Scientist: The target is UDP-glycosyltransferase 76C1 from Striga asiatica.

Target sequence: MAASNPVHVVILPFPAHGHIKPMLMLADLFTGAGLSVTFVNTEHNHRRIADHRRRRPAVEFLPIPDGLPPDHPRSGLSIIDLCSSIVAAGGPALKTLVASMRPAPACIISDGMMSFAVDVAEEVGVPAVAFRTYSATCTWTTLHLRRIVEDGEIPISLGNLI

Starting minibinder: SLSAEEQLKAKFEEAKRNGSIVVVFELDPRGGPPSEDEVFRLQDFADDFAEEYSRELNENDDDGHHHHHVEAFVVVSPN

The two are predicted to dock like this:
């Protein structure tokens, strides 16, 4: 009986503090189930999660650009800059990475705020899964507005995710 | 039967009554419609994720307060 490659998945978090941790937990669940995981983060956050990367030698961590200068804070009100810039810089980089992956990923699981990843998945012919978290205080109206923004109709701020 | 939006609303309202954090894995059918088996398997992972995430939140905040609850759902996007 020939050995087969494990099923390969790509995980792409929204590059903000509170969004990366649950995606790392998802990566741990998948590796524990025997899946091959590639975790794609911005270059900025790839450097900042070095401890998390060292603890997870089975996970392949790859960076993409976010299109912002090195000294840009990527936090607070300036997160709006990140949301608009990462599509232009990160989208083509993600497509190049995914297209070159062997074995080809079975799917891309991306944060729902990273809607460009769904377009990349379609372009390279792999399934897409959007990952969304909602706090217990989130109302149905807030949820509906968040989905409208993620579909590209209104730019968002992180304050609307509470 | 209920639409995907109506199902999500009902689950969100139940999670809110329970004080739960809601995690949604939304499948995009633009890469082809998922099979029932793919949806079922992703739901199994989603349930496992919700359990792990609940455990993590409770380990970090446990000082005698109410336990955090996480519920996770798989939804297929309509288009």
């Amino acid at each position: 009986m020939a050995a087969s490659n494990p099923v390969h998945v790509v995980i792409l978090p929204f590059p903000a503090h509170g969004h990366i941790k649950p995606m790392l937990m998802l990566a741990d669940l998948f590796t524990g189930a025997g899946l091959s995981v590639t975790f794609v983060n911005t270059e900025h956050n790839h450097r900042r999660i070095a401890d998390h990367r060292r603890r997870r030698p089975a996970v392949e961590f790859l960076p993409i650009p976010d299109g912002l200068p090195p000294d840009h804070p990527r936090s607070g009100l300036s997160i709006i800059d990140l949301c608009s810039s990462i599509v232009a810089a990160g989208g083509p980089a993600l497509k190049t990475l995914v297209a070159s992956m062997r074995p080809a990923p079975a799917c891309i699981i991306s944060d729902g705020m990273m809607s460009f990843a769904v377009d990349v998945a379609e372009e390279v012919g792999v399934p897409a899964v959007a990952f969304r978290t909602y706090s217990a205080t989130c109302t149905w109206t807030t949820l509906h507005l968040r989905r409208i923004v993620e579909d590209g109709e209104i730019p968002i701020s992180l304050g609307n995710l509470i | 039967s209920l639409s995907a939006e109506e199902q999500l609303k009902a689950k969100f309202e139940e999670a809110k009554r329970n004080g739960s954090i809601v995690v949604v894995f939304e499948l995009d059918p633009r890469g082809g419609p998922p099979s029932e088996d793919e949806v079922f398997r992703l739901q199994d992972f989603a349930d496992d994720f919700a359990e792990e995430y609940s455990r993590e939140l409770n380990e970090n905040d446990d000082d005698g307060h109410h336990h955090h609850h996480v519920e996770a759902f798989v939804v297929v996007s309509p288009n």

Colleague: Every structure and binding outcome here is a computed prediction, with no measurement behind it.

Scientist: The binder's L42, in its second helix, rests against target V129. Does L42W reduce its hold on the target?

Colleague: No, the predicted hold becomes firmer. Tryptophan keeps V129 and reaches target F30, C107 and I109, probably filling hydrophobic space that leucine leaves open. This variant becomes the reference.

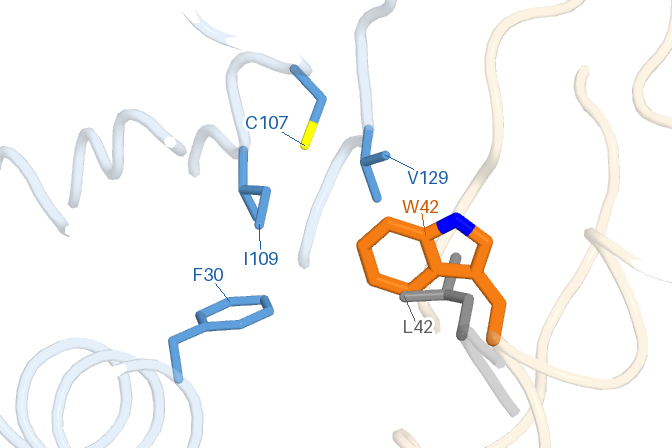
L42W beside target F30, C107, I109 and V129, with the old side chain gray, the new one orange and target residues blue. These views use one predicted model apiece and draw its polar contacts as dashes; only those that persist from model to model count as bonds in the text.

Scientist: Binder W42 now covers that patch, while V75, in the second strand, has no lasting target contact. Do W42L and V75S together strengthen binding?

Colleague: No, predicted binding gets much weaker, and the binder cannot be placed reliably. Losing the large ring is a plausible cause, but V75S may contribute.

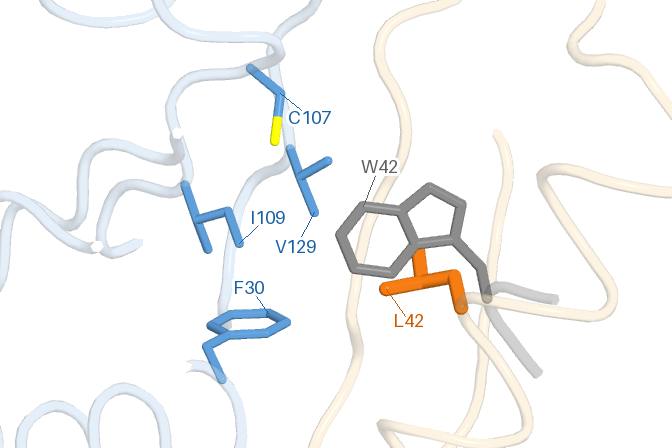
W42L with target F30, C107, I109 and V129.

Scientist: In the binder's first helix, K9 touches target W140, F12 meets C138, T139, W140 and L143, and K16 grazes A136, C138 and T139. With K9R, F12G, K16R and V75S, how would it fare?

Colleague: Likely worse than the reference. None of the new residues holds a contact, the binder shifts, and its E26 loses a salt bridge to target R147. Glycine removes the aromatic ring and tends to destabilize helices, so I suspect F12G, though it isn't isolated.

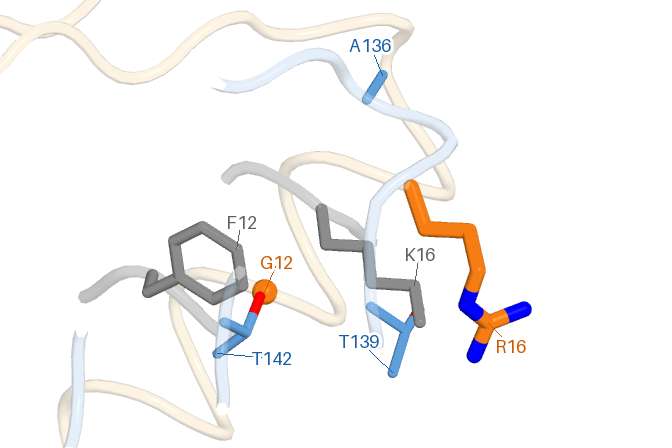
F12G and K16R near target A136, T139 and T142, with the old binder overlaid on the new pose.

Scientist: Binder A4 is clear of the target, and K16 only skims its loop. With A4E and K16L, would the complex be more or less stable?

Colleague: About equally stable, by prediction. E4 brushes target I162, and L16 lies against Y134 and S135. But the binder moves, losing contacts from its K9 and F12, so gains and losses may cancel. Neither substitution is kept.

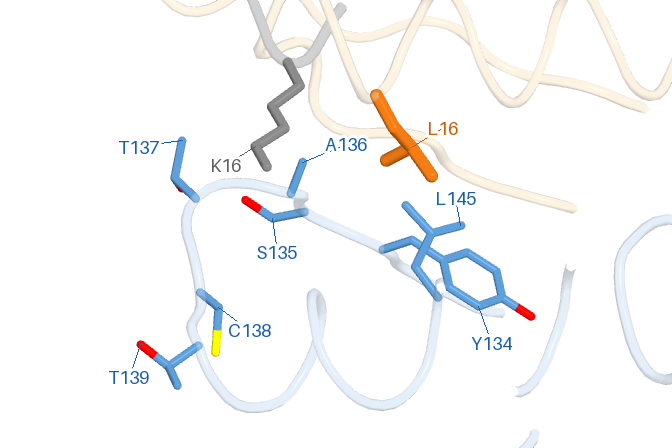
K16L beside the target's Y134 to T139 stretch and L145.

Scientist: Binder E56, in the second helix, touches target M25. Is E56Y, together with V75S, predicted to strengthen or weaken binding?

Colleague: Predicted to strengthen it. Tyrosine lies against target K21 and M25 and hydrogen-bonds to K21, a good match for a lysine's greasy stem and polar tip. S75 stays off the target, making Y56 the likelier contributor. Both pass into the reference.

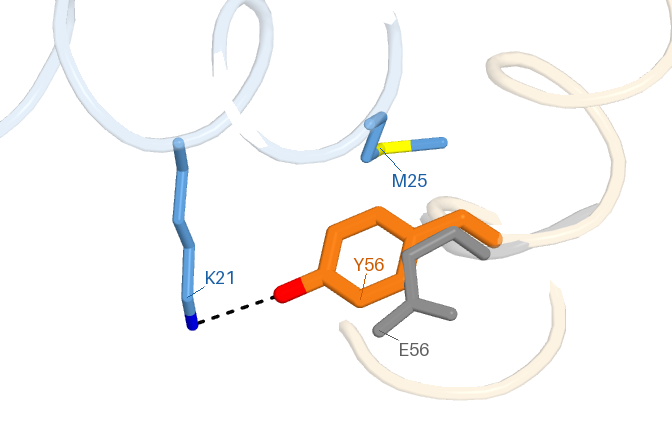
E56Y with target K21 and M25.

Scientist: Binder E5 and K9 touch target W140, F45 meets L26, L29 and F30, and Y53 meets P22 and M25. Is a variant with E5L, K9L, F45V and Y53W predicted to bind more strongly?

Colleague: No, it appears to bind more weakly. W53 adds target K21, but V45 retains only F30. L5 and L9 move to target R147 and L143, while binder F12 loses Y134, C138 and W140. That loosening around W140 may be the cost, though no single substitution can be blamed.

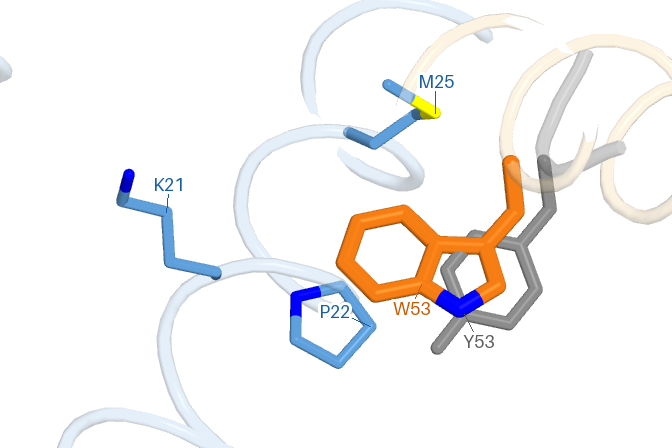
Y53W with target K21, P22 and M25.

Scientist: Binder E38, in the second helix, makes no consistent target contact. Does E38F reduce the hold?

Colleague: Yes, the modelled hold is reduced. F38 reaches target C107 and V129, but binder F45 loses L26 and L29. Binder W42 already touches C107 and V129, so the two rings may compete for space.

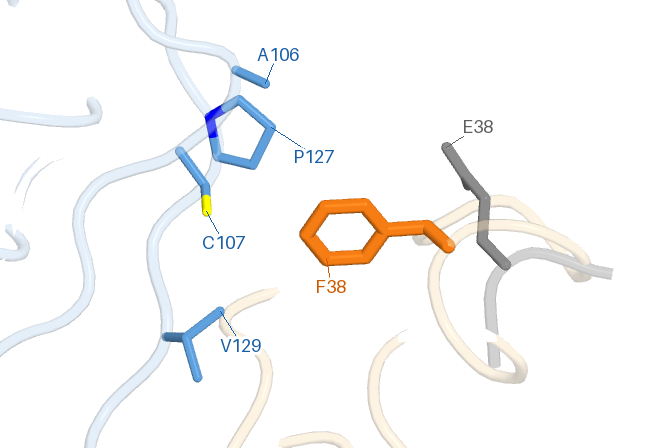
E38F with target A106, C107, P127 and V129.

Scientist: Binder K9 leans on target W140. Does K9R alone strengthen binding?

Colleague: No, predicted binding gets weaker. Arginine keeps the charge and the W140 contact. Binder K16 gains hydrogen bonds to the backbone of target A136 and C138, while Y56 loses its bond to K21. Nothing at position 9 itself explains the decline.

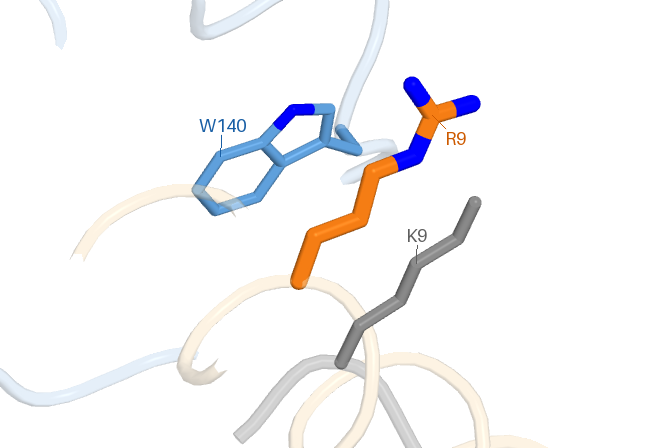
K9R with target W140.

Scientist: Binder L8 grazes target W140, F45 meets L26, L29 and F30, D48 brushes L29, and E52 rests on it. How would the binder fare with L8V, F45Y, D48Y and E52A?

Colleague: Likely far worse than the reference. V8 loses contact, Y45 keeps only target F30, Y48 meets L29, and A52 just skims M25 and L29. Binder S20 gains a backbone hydrogen bond to A136, but E5 and F12 lose contacts. The hydroxyl of Y45 may suit that hydrophobic surface poorly, though the four effects can't be separated.

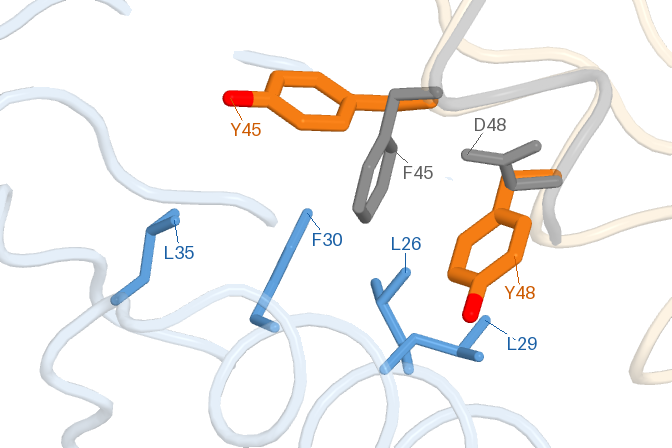
F45Y and D48Y with target L26, L29, F30 and L35.

Scientist: If only F45I went in, replacing the ring against target L26, L29 and F30, would the complex be more or less stable?

Colleague: About equally stable in the prediction. Isoleucine retains only F30, which suggests that a smaller hydrophobic residue suffices and that losing the same contacts need not explain the earlier declines. The reference stays unchanged.

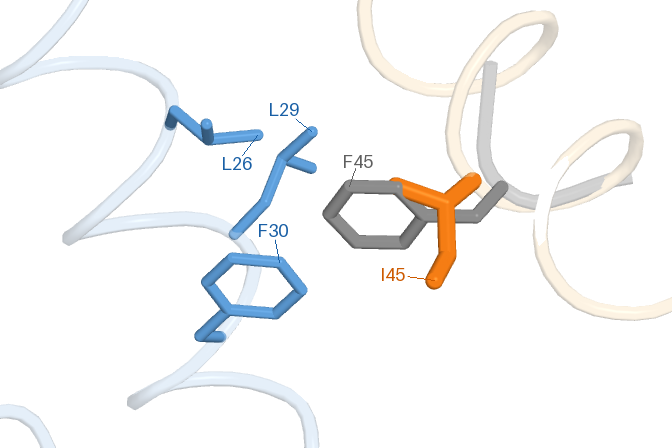
F45I with target L26, L29 and F30.

Scientist: Binder F12 lies against target Y134, C138, T139 and W140, and L27, in the first strand, against V129. Are F12T and L27Q predicted to strengthen or weaken binding?

Colleague: Predicted to weaken it greatly, leaving no trustworthy arrangement of the complex. Both put polar groups where hydrophobic side chains met the target, so either or both could be responsible.

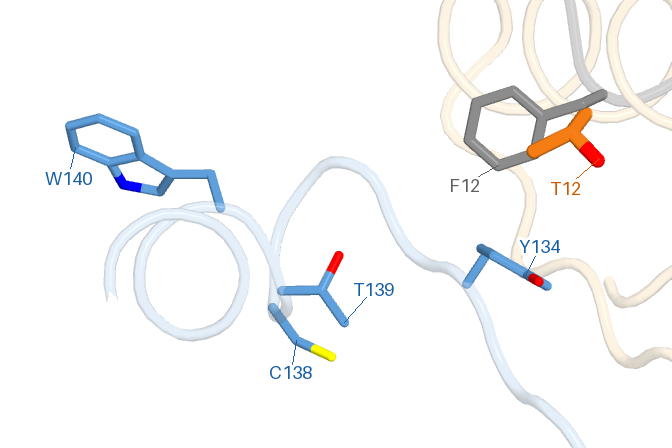
F12T with target Y134, C138, T139 and W140.

Scientist: Binder W42 still spans target F30, C107, I109 and V129, and its neighbor Q43 has no regular contact. Is W42L with Q43M predicted to bind more strongly?

Colleague: No, it appears to bind far more weakly. L42 keeps only V129, and M43 adds no contact. Binder F45 also loses target L26 and L29, and D28 its close fit against A128. As in the second round, shrinking residue 42 with nothing to fill the gap looks costly.

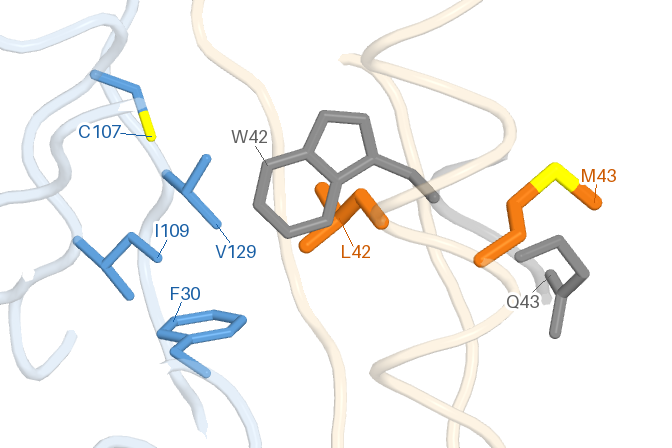
W42L and Q43M with target F30, C107, I109 and V129.

Scientist: Binder W42 and F45 hold those same patches, while E38 and the loop residue D61 are off the target. Does combining E38F, W42L, F45I and D61S reduce the hold?

Colleague: No, the predicted hold becomes firmer, and all four enter the reference. F38 meets target V9, A106 and C107, L42 skims F30 and V129, I45 touches L29 and F30, and S61 makes no contact. Binder G31 and R41 gain hydrogen bonds to the backbone of target V126 and A33, and P34 meets P127, although R30 loses its salt bridge to D119.

E38F and W42L each featured in poorer variants before. Perhaps leucine makes room for F38, which replaces the missing bulk, but this round doesn't isolate that pair.

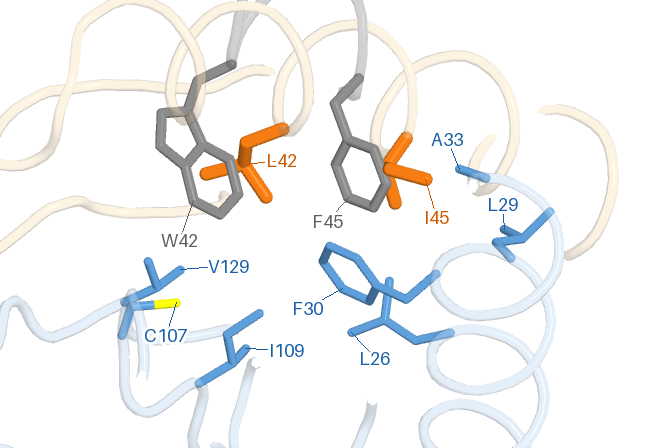
F45I and W42L with target L26, L29, F30, A33, C107, I109 and V129.

Scientist: The binder's loop residue S77 brushes target R147. Does S77P strengthen binding?

Colleague: No, predicted binding stays roughly where it was. Proline drops that faint contact, which probably contributes little. It isn't kept.

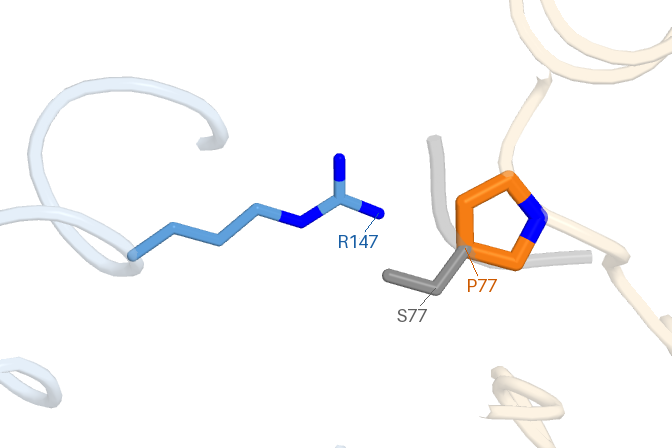
S77P with target R147.

Scientist: Binder K9 touches target W140, I21 grazes Y134, P34 meets P127, and R41 touches L35 and hydrogen-bonds to the A33 backbone. How would K9R, I21L, P34L and R41I fare together?

Colleague: Likely on par with the reference, which stays. R9 keeps target W140, L21 skims Y134 and S135, and L34 adds C107. I41 retains L35, but its side chain cannot hydrogen-bond. Extra hydrophobic contact may offset that loss.

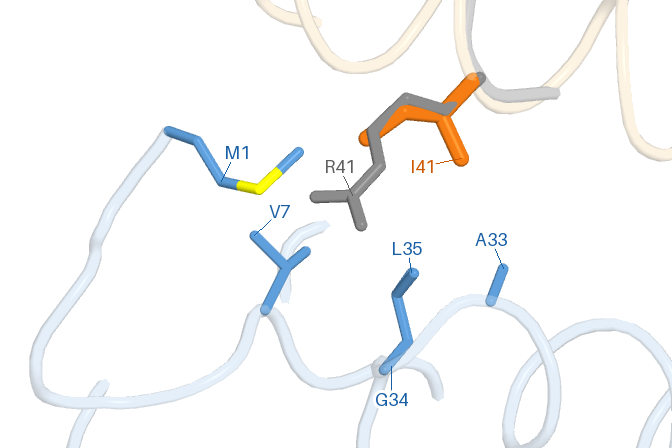
R41I with target M1, V7, A33, G34 and L35.

Scientist: Binder S20, in a loop, skims target S135 and A136, and L27 rests on V129. With S20A and L27I, would the complex be more or less stable?

Colleague: Predicted to be about equally stable. A20 keeps the same light contacts, and I27 just brushes target A128 and V129. These conservative substitutions seem tolerated, but neither is carried forward.

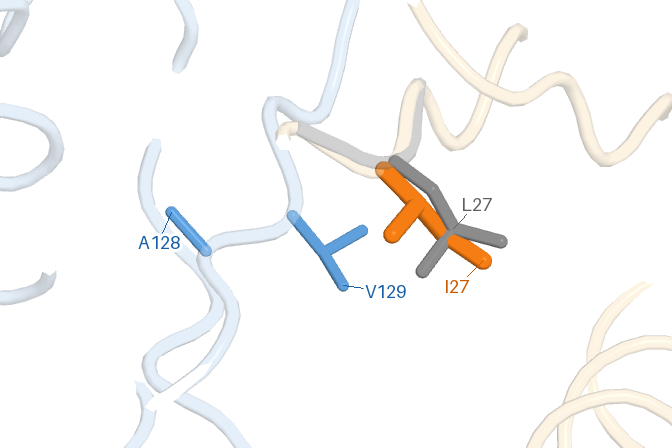
L27I with target A128 and V129.

Scientist: Binder K9 still touches target W140. In the current reference, is K9R alone predicted to strengthen or weaken binding?

Colleague: Neither; predicted binding stays about the same, and lysine stays. Arginine again keeps W140, so its earlier penalty may depend on the rest of the binder.

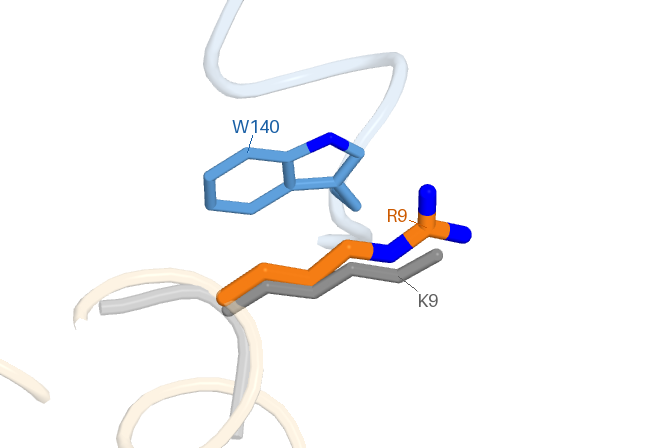
K9R beside target W140.

Scientist: Binder E26 forms a backbone hydrogen bond with target A130 and salt bridges with R132 and R147. K9 touches W140, P33 grazes P127, and F49 meets P22, L26, L29 and F131. Is a variant with K9E, E26Y, P33V and F49Y predicted to bind more strongly?

Colleague: No, it appears comparable. Y26 keeps the backbone bond, lies along target A130, R132 and Y134, and hydrogen-bonds to Y134, perhaps compensating for the lost salt bridges. V33 still grazes P127, Y49 loses P22, and binder residues 5, 9 and 12 all leave W140. The reference is unchanged.

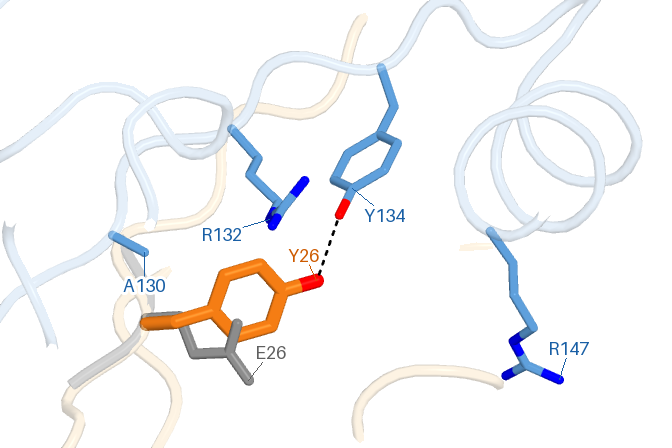
E26Y with target A130, R132, Y134 and R147.

Scientist: Which design comes out best overall?

Colleague: The one from round thirteen, with a confidently modelled interface and far better predicted binding than the start. It carries E38F, F45I, E56Y, D61S and V75S, with leucine back at 42.

Final sequence: SLSAEEQLKAKFEEAKRNGSIVVVFELDPRGGPPSEDFVFRLQDIADDFAEEYSRYLNENSDDGHHHHHVEAFVSVSPN

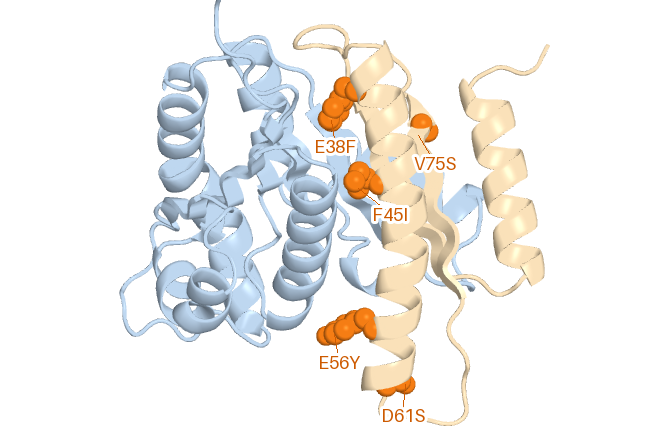
The whole final complex, with the target pale blue, the binder pale orange and side chains that differ from the start as orange spheres.

Scientist: What does this target want from a binder?

Colleague: The predictions favor a strand that pairs with the target's own, through backbone hydrogen bonds from binder V22, V24, E26 and D28 to target Y134, R132, A130 and A128. Hydrophobic V23, F25 and L27 line that strand, and position 26 appears to accept glutamate or tyrosine.

On one flank, they favor an aromatic residue at binder position 12, against target Y134 and W140. On the other, they favor one large ring near target C107, either W42 or, in the best design, F38 with L42 and I45. Further along that helix, binder F49, Y53 and Y56 cover the target helix from K21 to L29.

They disfavor pairing F38 with W42, or removing W42 without replacing its bulk. Small or polar residues at 12 and a polar one at 27 also look risky, though those appear only alongside other substitutions.